# Shaping a nanobody against a bacterial mechanosensitive channel protein

The target is a bacterial mechanosensitive ion channel family protein, or possibly one domain of it.

Target sequence: MASAITTNYSLPERELSVRVQVGVSYDSDLEHVEKVTIEVAKEVMEEIVGDELSFEPFIRYHTFADFSINFTVIMRGREFMDQYILIHELVKKLHERYKKEGIEIPFPIRTVHMKETRP

Starting nanobody: QVQLQESGGGLVQAGGSLRLSCKASGIIFSISAMTWYRQAPGKERELVALILRDGYAFTVDSVKGRFTISRDNVQNTVYLEMNNLKPEDTAVYYCNARTGGRRQHYWGQGTQVTVSS

The two are predicted to dock like this:
């Protein structure tokens, strides 16, 4: 009568915070950077996690570093492996989108050459 | 019918090597994320390595430099090359496929790896 159900083991779903550190040049328009970055994070979350989470990604500026203004991108995943996939895809898409938008990720080499005053 | 079949496990002395294979059928392998997990007795199943459809591979810190994941989309097979094995690597190793964007997971039955000191 009763059957023994031998099911494949499924991963427990564990909603988790996924954080990515990013830096942009001091010349950057921070409102533009924030808008663009959130758009990309939304695309990545929709592609990888879907729309099942009602979480809106955001960023948080936190540091004036030697060559960059640094911020954290905050996303959410639904399972443990999402963190690795989300980070990978976000970095790729941000690099591509920042290039298109003219958002500069600073290089240390440029600082050796220039301490120029800006008009 | 989705089927994942692991092979290549066994008993090996510390410092040895094994190559695990997982052959998949019934899924579109070329767009699936493939992952190796392991579970030691009394512990939670933990991620070991993953490989995405574009070839991006990740291994956890505890096995970084010793384990390498790879995939063959012609043979629908994912591999885990395990070198310099340690007793703490002893576990049942499971293959996992995550298909599409729906986060549907499929699991193999596992293959035992035992590393003796």

All structures and binding effects described here are computed predictions, not measurements.

## CDR1 and CDR2

The first candidate makes Ser32→Tyr + Tyr56→Phe + Phe58→Lys in the nanobody's first two binding loops, CDR1 and CDR2 (numbering is sequential along each chain). The starting design has no reliable placement on the target, so the old residues have no known partners. This candidate is predicted to bind more weakly. It finds no definite position either, and the starting design remains the current lead.

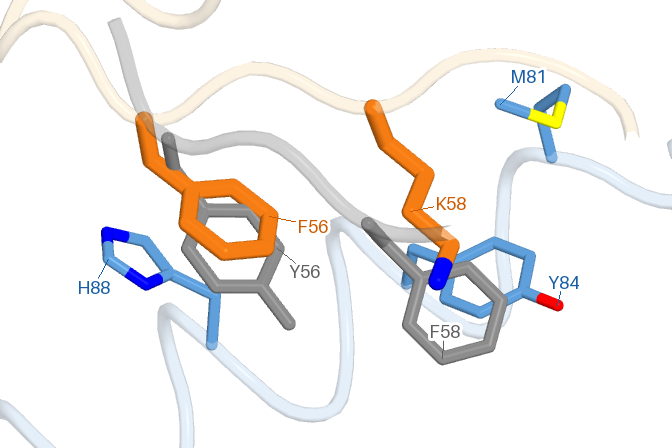
Phe58→Lys and Tyr56→Phe near target Met81, Tyr84 and His88, with old side chains gray, new ones orange and target residues blue. In every panel, a dashed line is a polar contact in that particular model; only those that persist from model to model count as bonds in the text.

Next comes Phe58→Lys alone, trading an aromatic ring for a flexible, charged chain. Predicted binding weakens. Lysine is therefore unfavorable by itself, though there are no dependable contacts to show why.

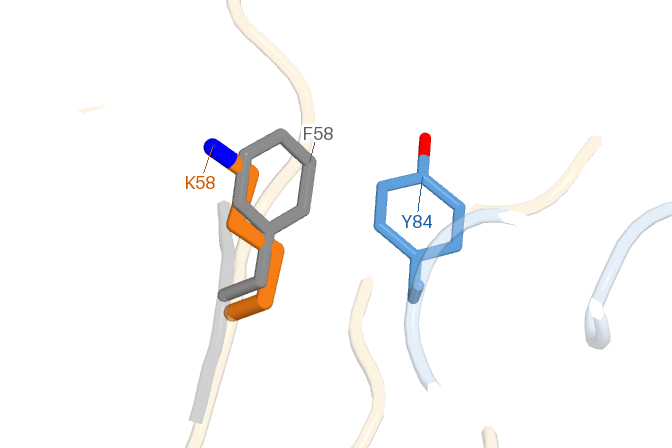
Phe58→Lys beside target Tyr84.

## CDR3 and its neighboring loops

Thr35→Leu + Asp54→Gln + Arg98→Ser changes one residue in each loop and removes two charges. The result is predicted to bind more weakly than the current lead, and its placement stays uncertain.

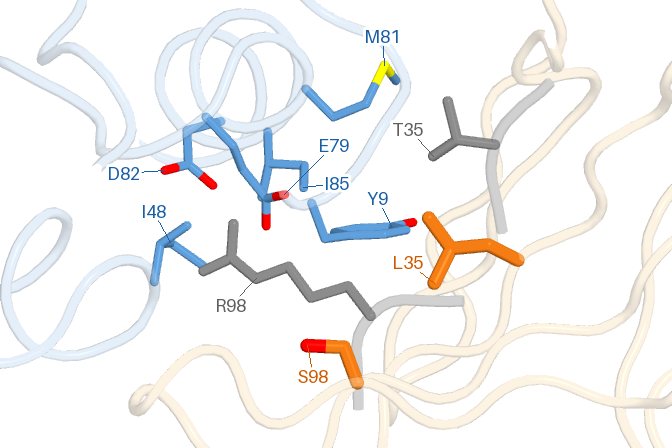
Arg98→Ser and Thr35→Leu near target Glu79, Met81 and Ile85.

Asp54→Gln + Arg98→Leu + Arg103→Gln neutralizes three charged side chains. Here too the prediction is weaker binding, with no trustworthy structure to explain it.

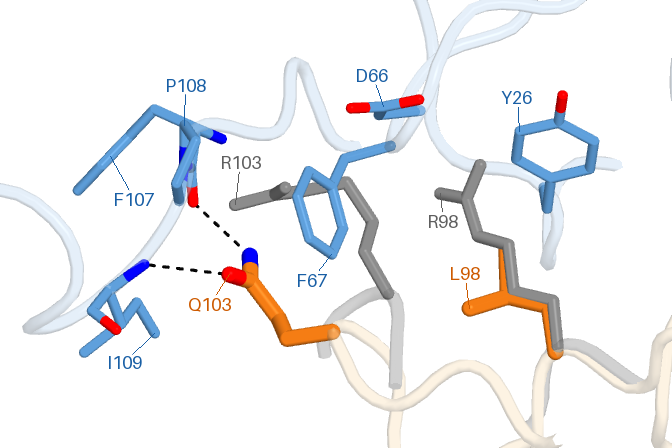
Arg103→Gln and Arg98→Leu near target Tyr26, Phe67 and Phe107, with the old binder laid onto the new pose.

Thr35→Ser + Leu52→Trp + Arg98→Asn puts a large ring in CDR2 and small polar residues in the other loops. Predicted binding is about the same. The nanobody still has no settled position, and the mutations are dropped.

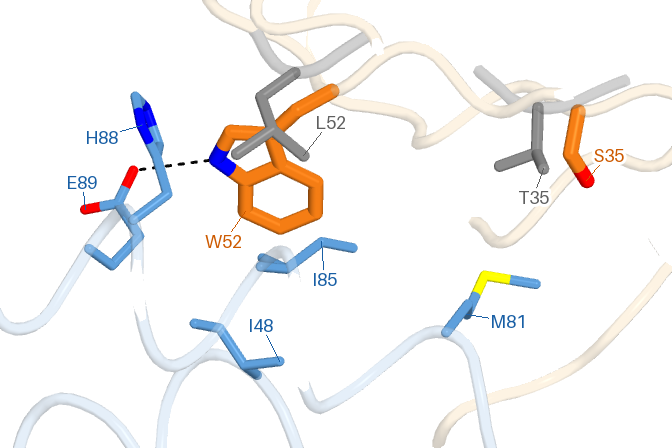
Leu52→Trp and Thr35→Ser near target Met81, Ile85 and His88.

Arg98→Phe replaces the same CDR3 arginine with an aromatic ring and changes nothing else. This candidate is predicted to bind more tightly and becomes the current lead.

The nanobody now has a credible placement, with Phe98 resting against target Glu79, Met81 and Ile85. A flat, nonpolar ring probably suits the greasy methionine and isoleucine better than a charged arginine does. Serine, leucine and asparagine brought no gain here, which suggests that removing the charge is not enough, although each came with other mutations.

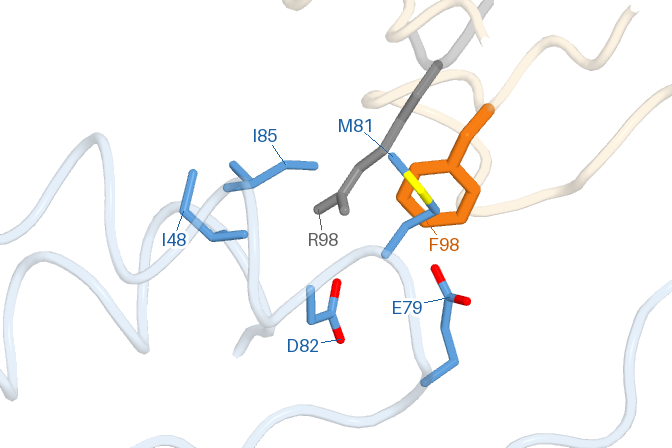
Arg98→Phe among target Ile48, Glu79, Met81, Asp82 and Ile85.

## The polar contacts of CDR3

Phe58→Lys + Arg103→Met + His105→Phe alters three contact residues. In the current lead, Phe58 lies against target Tyr84. Arg103 forms a salt bridge with target Asp82, hydrogen-bonds to the backbone of target Ile48, and leans on target Arg78 despite their shared charge. His105 touches target Leu11, Glu79 and Met81, and hydrogen-bonds to that glutamate.

The candidate is predicted to bind far more weakly and loses its defined placement. Nonpolar side chains cannot replace the polar bonds, a likely cost, and Lys58 was already unfavorable in the starting design.

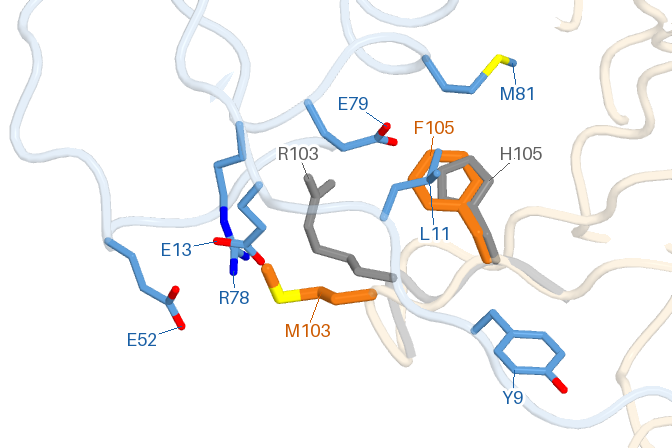
Arg103→Met and His105→Phe laid onto the earlier pose, near target Leu11, Arg78, Glu79 and Met81.

Leu50→Trp + Phe98→Met + Arg103→Trp replaces both the new phenylalanine and the bridging arginine, along with a CDR2 leucine that contacts target Met81 and Tyr84. Predicted binding falls sharply, and no clear arrangement survives. Two tryptophans may crowd the interface just as the salt bridge and the ring at 98 disappear, but these effects cannot be separated.

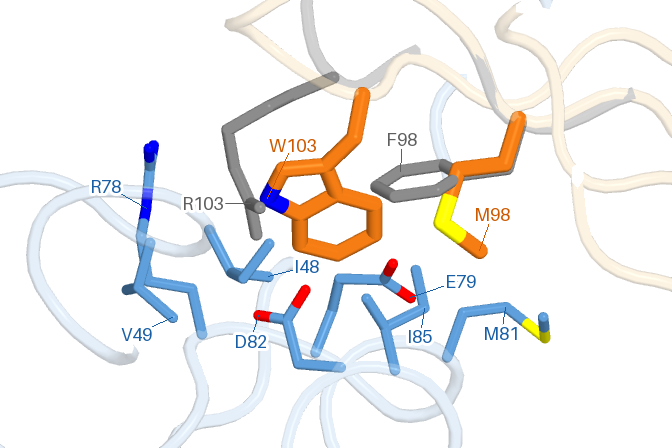
Arg103→Trp and Phe98→Met laid onto the earlier pose, near target Arg78, Met81, Asp82 and Ile85.

## Around target Ile85

Ser32→Tyr + Arg53→Lys + Gly100→Val changes positions that have little to do with the target so far. Ser32 and Gly100 make no consistent contact, and Arg53 only grazes target Glu47. The combination is predicted to bind far more tightly, and all three mutations carry forward.

The contacts do little to explain so large a gain. Tyr32 and Lys53 have no steady partners, Val100 just brushes target Ile48, Asp82 and Ile85, and the nanobody's His105 loses its contact with target Met81. Replacing glycine might stiffen CDR3, but no single mutation can be credited.

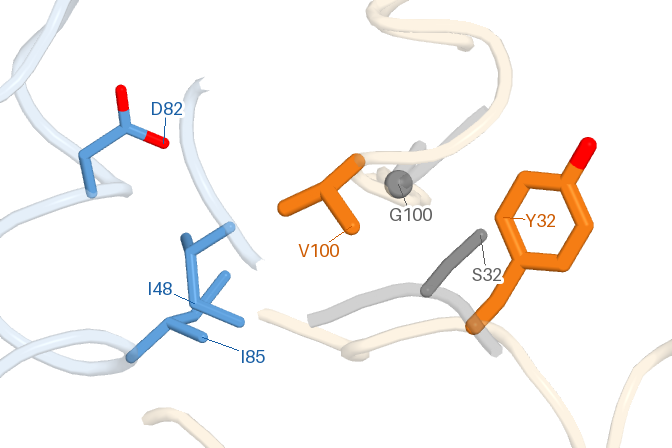
Gly100→Val and Ser32→Tyr, shown with target Ile48, Asp82 and Ile85.

Ala33→Thr + Leu52→Phe + Ala57→Thr follows. Ala33 lightly touches target Met81, Leu52 sits against target Ile85 and His88, and Ala57 has no regular partner. Tighter binding is predicted, making this candidate the current lead.

The nanobody shifts, and Phe52 spans target Tyr84, Ile85 and His88. Thr33 skims target Met81 and Ile85, while Thr57 makes no steady contact. Elsewhere, Val100 settles onto target Ile85 and Leu50 loses target Met81. The broader ring plausibly covers this helix face better than leucine, though the threonines may contribute.

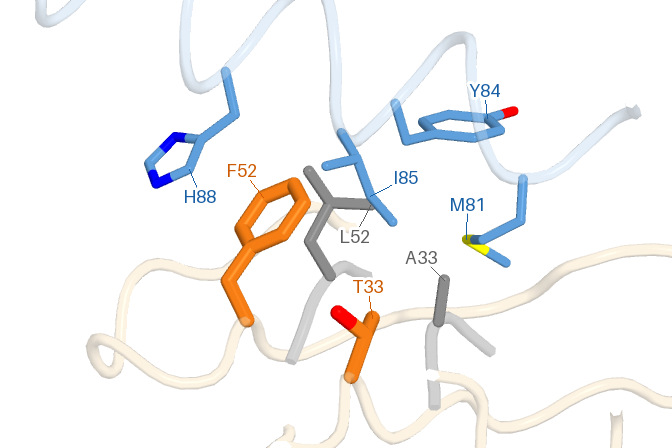
Leu52→Phe and Ala33→Thr near target Met81, Tyr84, Ile85 and His88.

In Leu50→Gly + Val100→Glu + Arg103→Gln, the outgoing leucine contacts target Tyr84, the valine meets target Ile85, and the arginine still bonds to target Ile48 and Asp82. The candidate is predicted to bind much more weakly, with no reliable placement. Glycine probably leaves a gap, glutamate brings charge to a nonpolar contact, and glutamine cannot form a salt bridge.

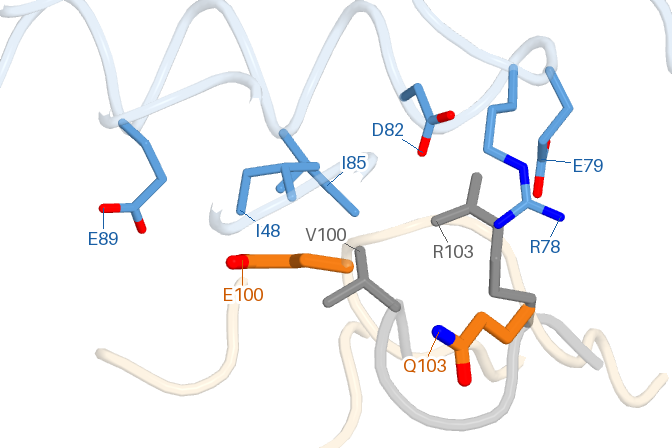
Arg103→Gln and Val100→Glu laid onto the earlier pose, near target Ile48, Asp82 and Ile85.

## The helix from target Met81 to His88

Phe52→Asn + Tyr56→Thr + Phe58→Tyr reworks the CDR2 aromatics. Phe52 covers the helix, with Tyr56 against target His88 and Phe58 against target Tyr84. Predicted binding is far weaker, and the nanobody's position becomes uncertain. Swapping two rings for short polar side chains likely removes much of the contact surface.

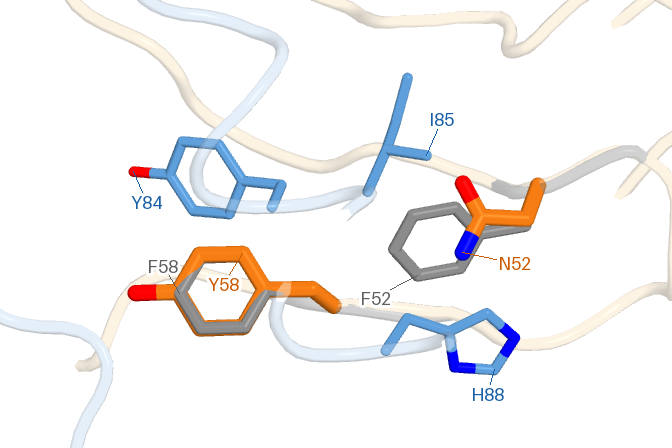
Phe52→Asn and Phe58→Tyr laid onto the earlier pose, near target Tyr84, Ile85 and His88.

Thr33→Ala + Phe52→Leu + Arg103→Met restores two original residues facing the helix and replaces the partner of target Asp82. This candidate is predicted to bind far more weakly and cannot be placed with confidence. An earlier lead held a defined position with Ala33 and Leu52, so suspicion falls mainly on losing Arg103. Methionine offers much of its length but none of its charge.

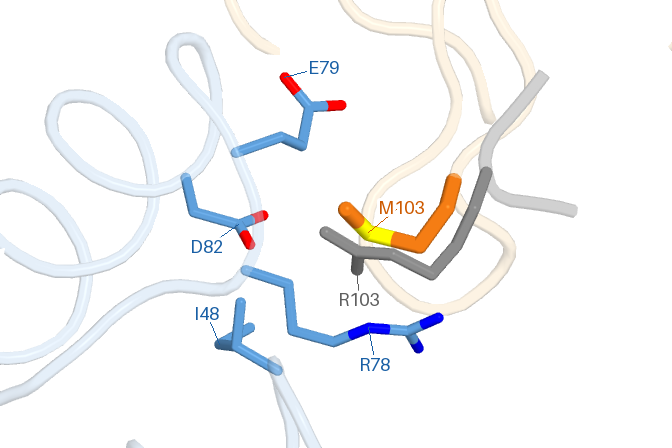
Arg103→Met laid onto the earlier pose, near target Ile48, Arg78, Glu79 and Asp82.

Phe52→Lys + Tyr56→Phe + Val100→Gly changes two residues that contact target Ile85 and removes a hydroxyl from the ring beside target His88. Much weaker binding is predicted, without a settled structure. Losing nonpolar cover over the isoleucine is a plausible cause.

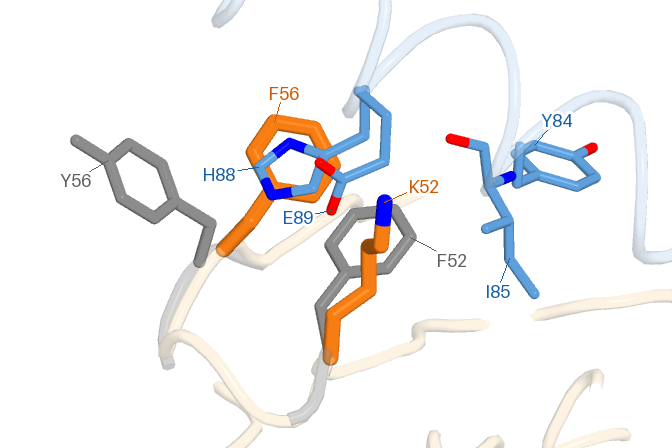
Phe52→Lys and Tyr56→Phe laid onto the earlier pose, near target Tyr84, Ile85, His88 and Glu89.

Phe52→Arg + Tyr56→Asp + His105→Pro replaces two rings touching target His88 and the histidine that hydrogen-bonds to target Glu79. Predicted binding drops steeply, and the placement is again unclear. Charged residues probably substitute poorly for the rings, while proline gives up the hydrogen bond and may distort CDR3.

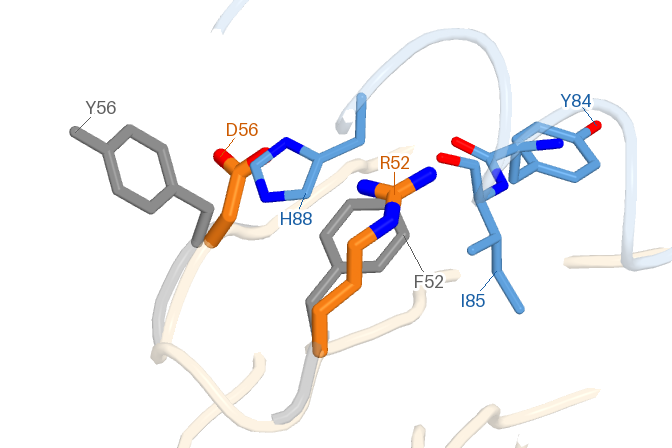
Phe52→Arg and Tyr56→Asp laid onto the earlier pose, near target Tyr84, Ile85 and His88.

Thr33→Phe + Phe98→Tyr + Arg103→Asp enlarges two residues beside target Met81 and Ile85 and reverses the charge facing target Asp82. The candidate is predicted to bind far more weakly, with no dependable arrangement. Repulsion between the aspartates is a likely contributor, and the added bulk may also fit poorly.

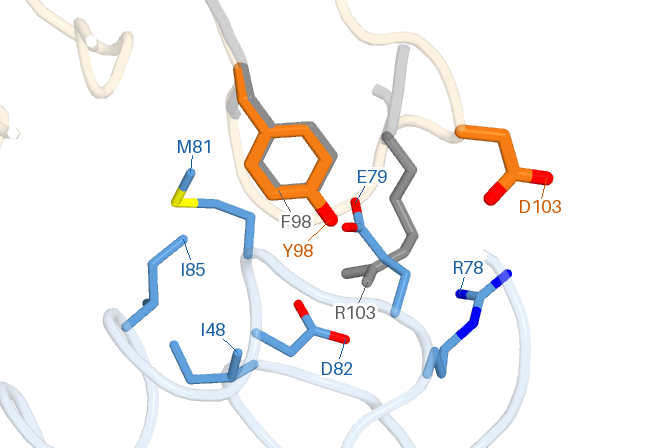
Phe98→Tyr and Arg103→Asp laid onto the earlier pose, near target Glu79, Met81, Asp82 and Ile85.

## The whole interface

The best design is the tenth candidate, carrying Ser32→Tyr + Ala33→Thr + Leu52→Phe + Arg53→Lys + Ala57→Thr + Arg98→Phe + Gly100→Val. It is predicted to bind far more tightly than the starting nanobody, with moderate confidence in the modelled interface.

Final sequence: QVQLQESGGGLVQAGGSLRLSCKASGIIFSIYTMTWYRQAPGKERELVALIFKDGYTFTVDSVKGRFTISRDNVQNTVYLEMNNLKPEDTAVYYCNAFTVGRRQHYWGQGTQVTVSS

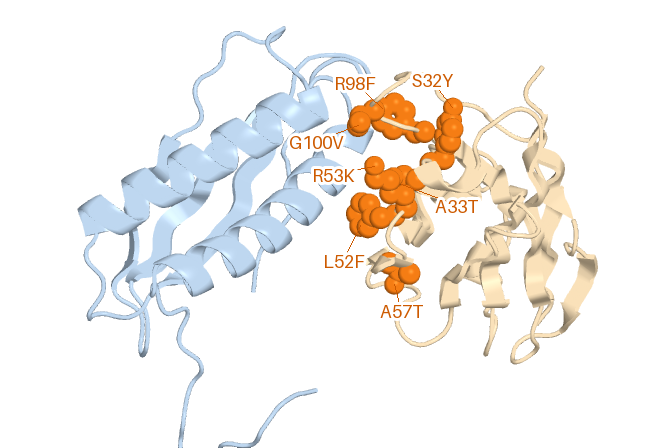
The final complex, with the target pale blue, the nanobody pale orange and side chains that differ from the start as orange spheres.

The predictions favor a binder that covers the target's Phe80, Met81, Tyr84, Ile85 and His88 with aromatic and nonpolar side chains. The clearest evidence is for the nanobody's Phe98, the only gain isolated by a single mutation. Phe52, Tyr56, Phe58, Leu50, Val100 and Thr35 extend that cover, while framework residues Tyr37 and Leu47 meet target Phe80.

Around this patch, the favored design has matching polar groups. Its Arg103 pairs with target Asp82 and the backbone of target Ile48, and its His105 bonds to target Glu79. Its Asp54 engages target His88 and Lys92, despite the nearby negative charge of target Glu89.

The predictions disfavor combinations that put charged or small polar residues in place of the CDR2 rings, swap Leu50 for glycine or tryptophan, or give up Phe98, Val100 or Arg103. Most of those mutations were tested in groups, so the warning is firmer for the combinations than for any one substitution.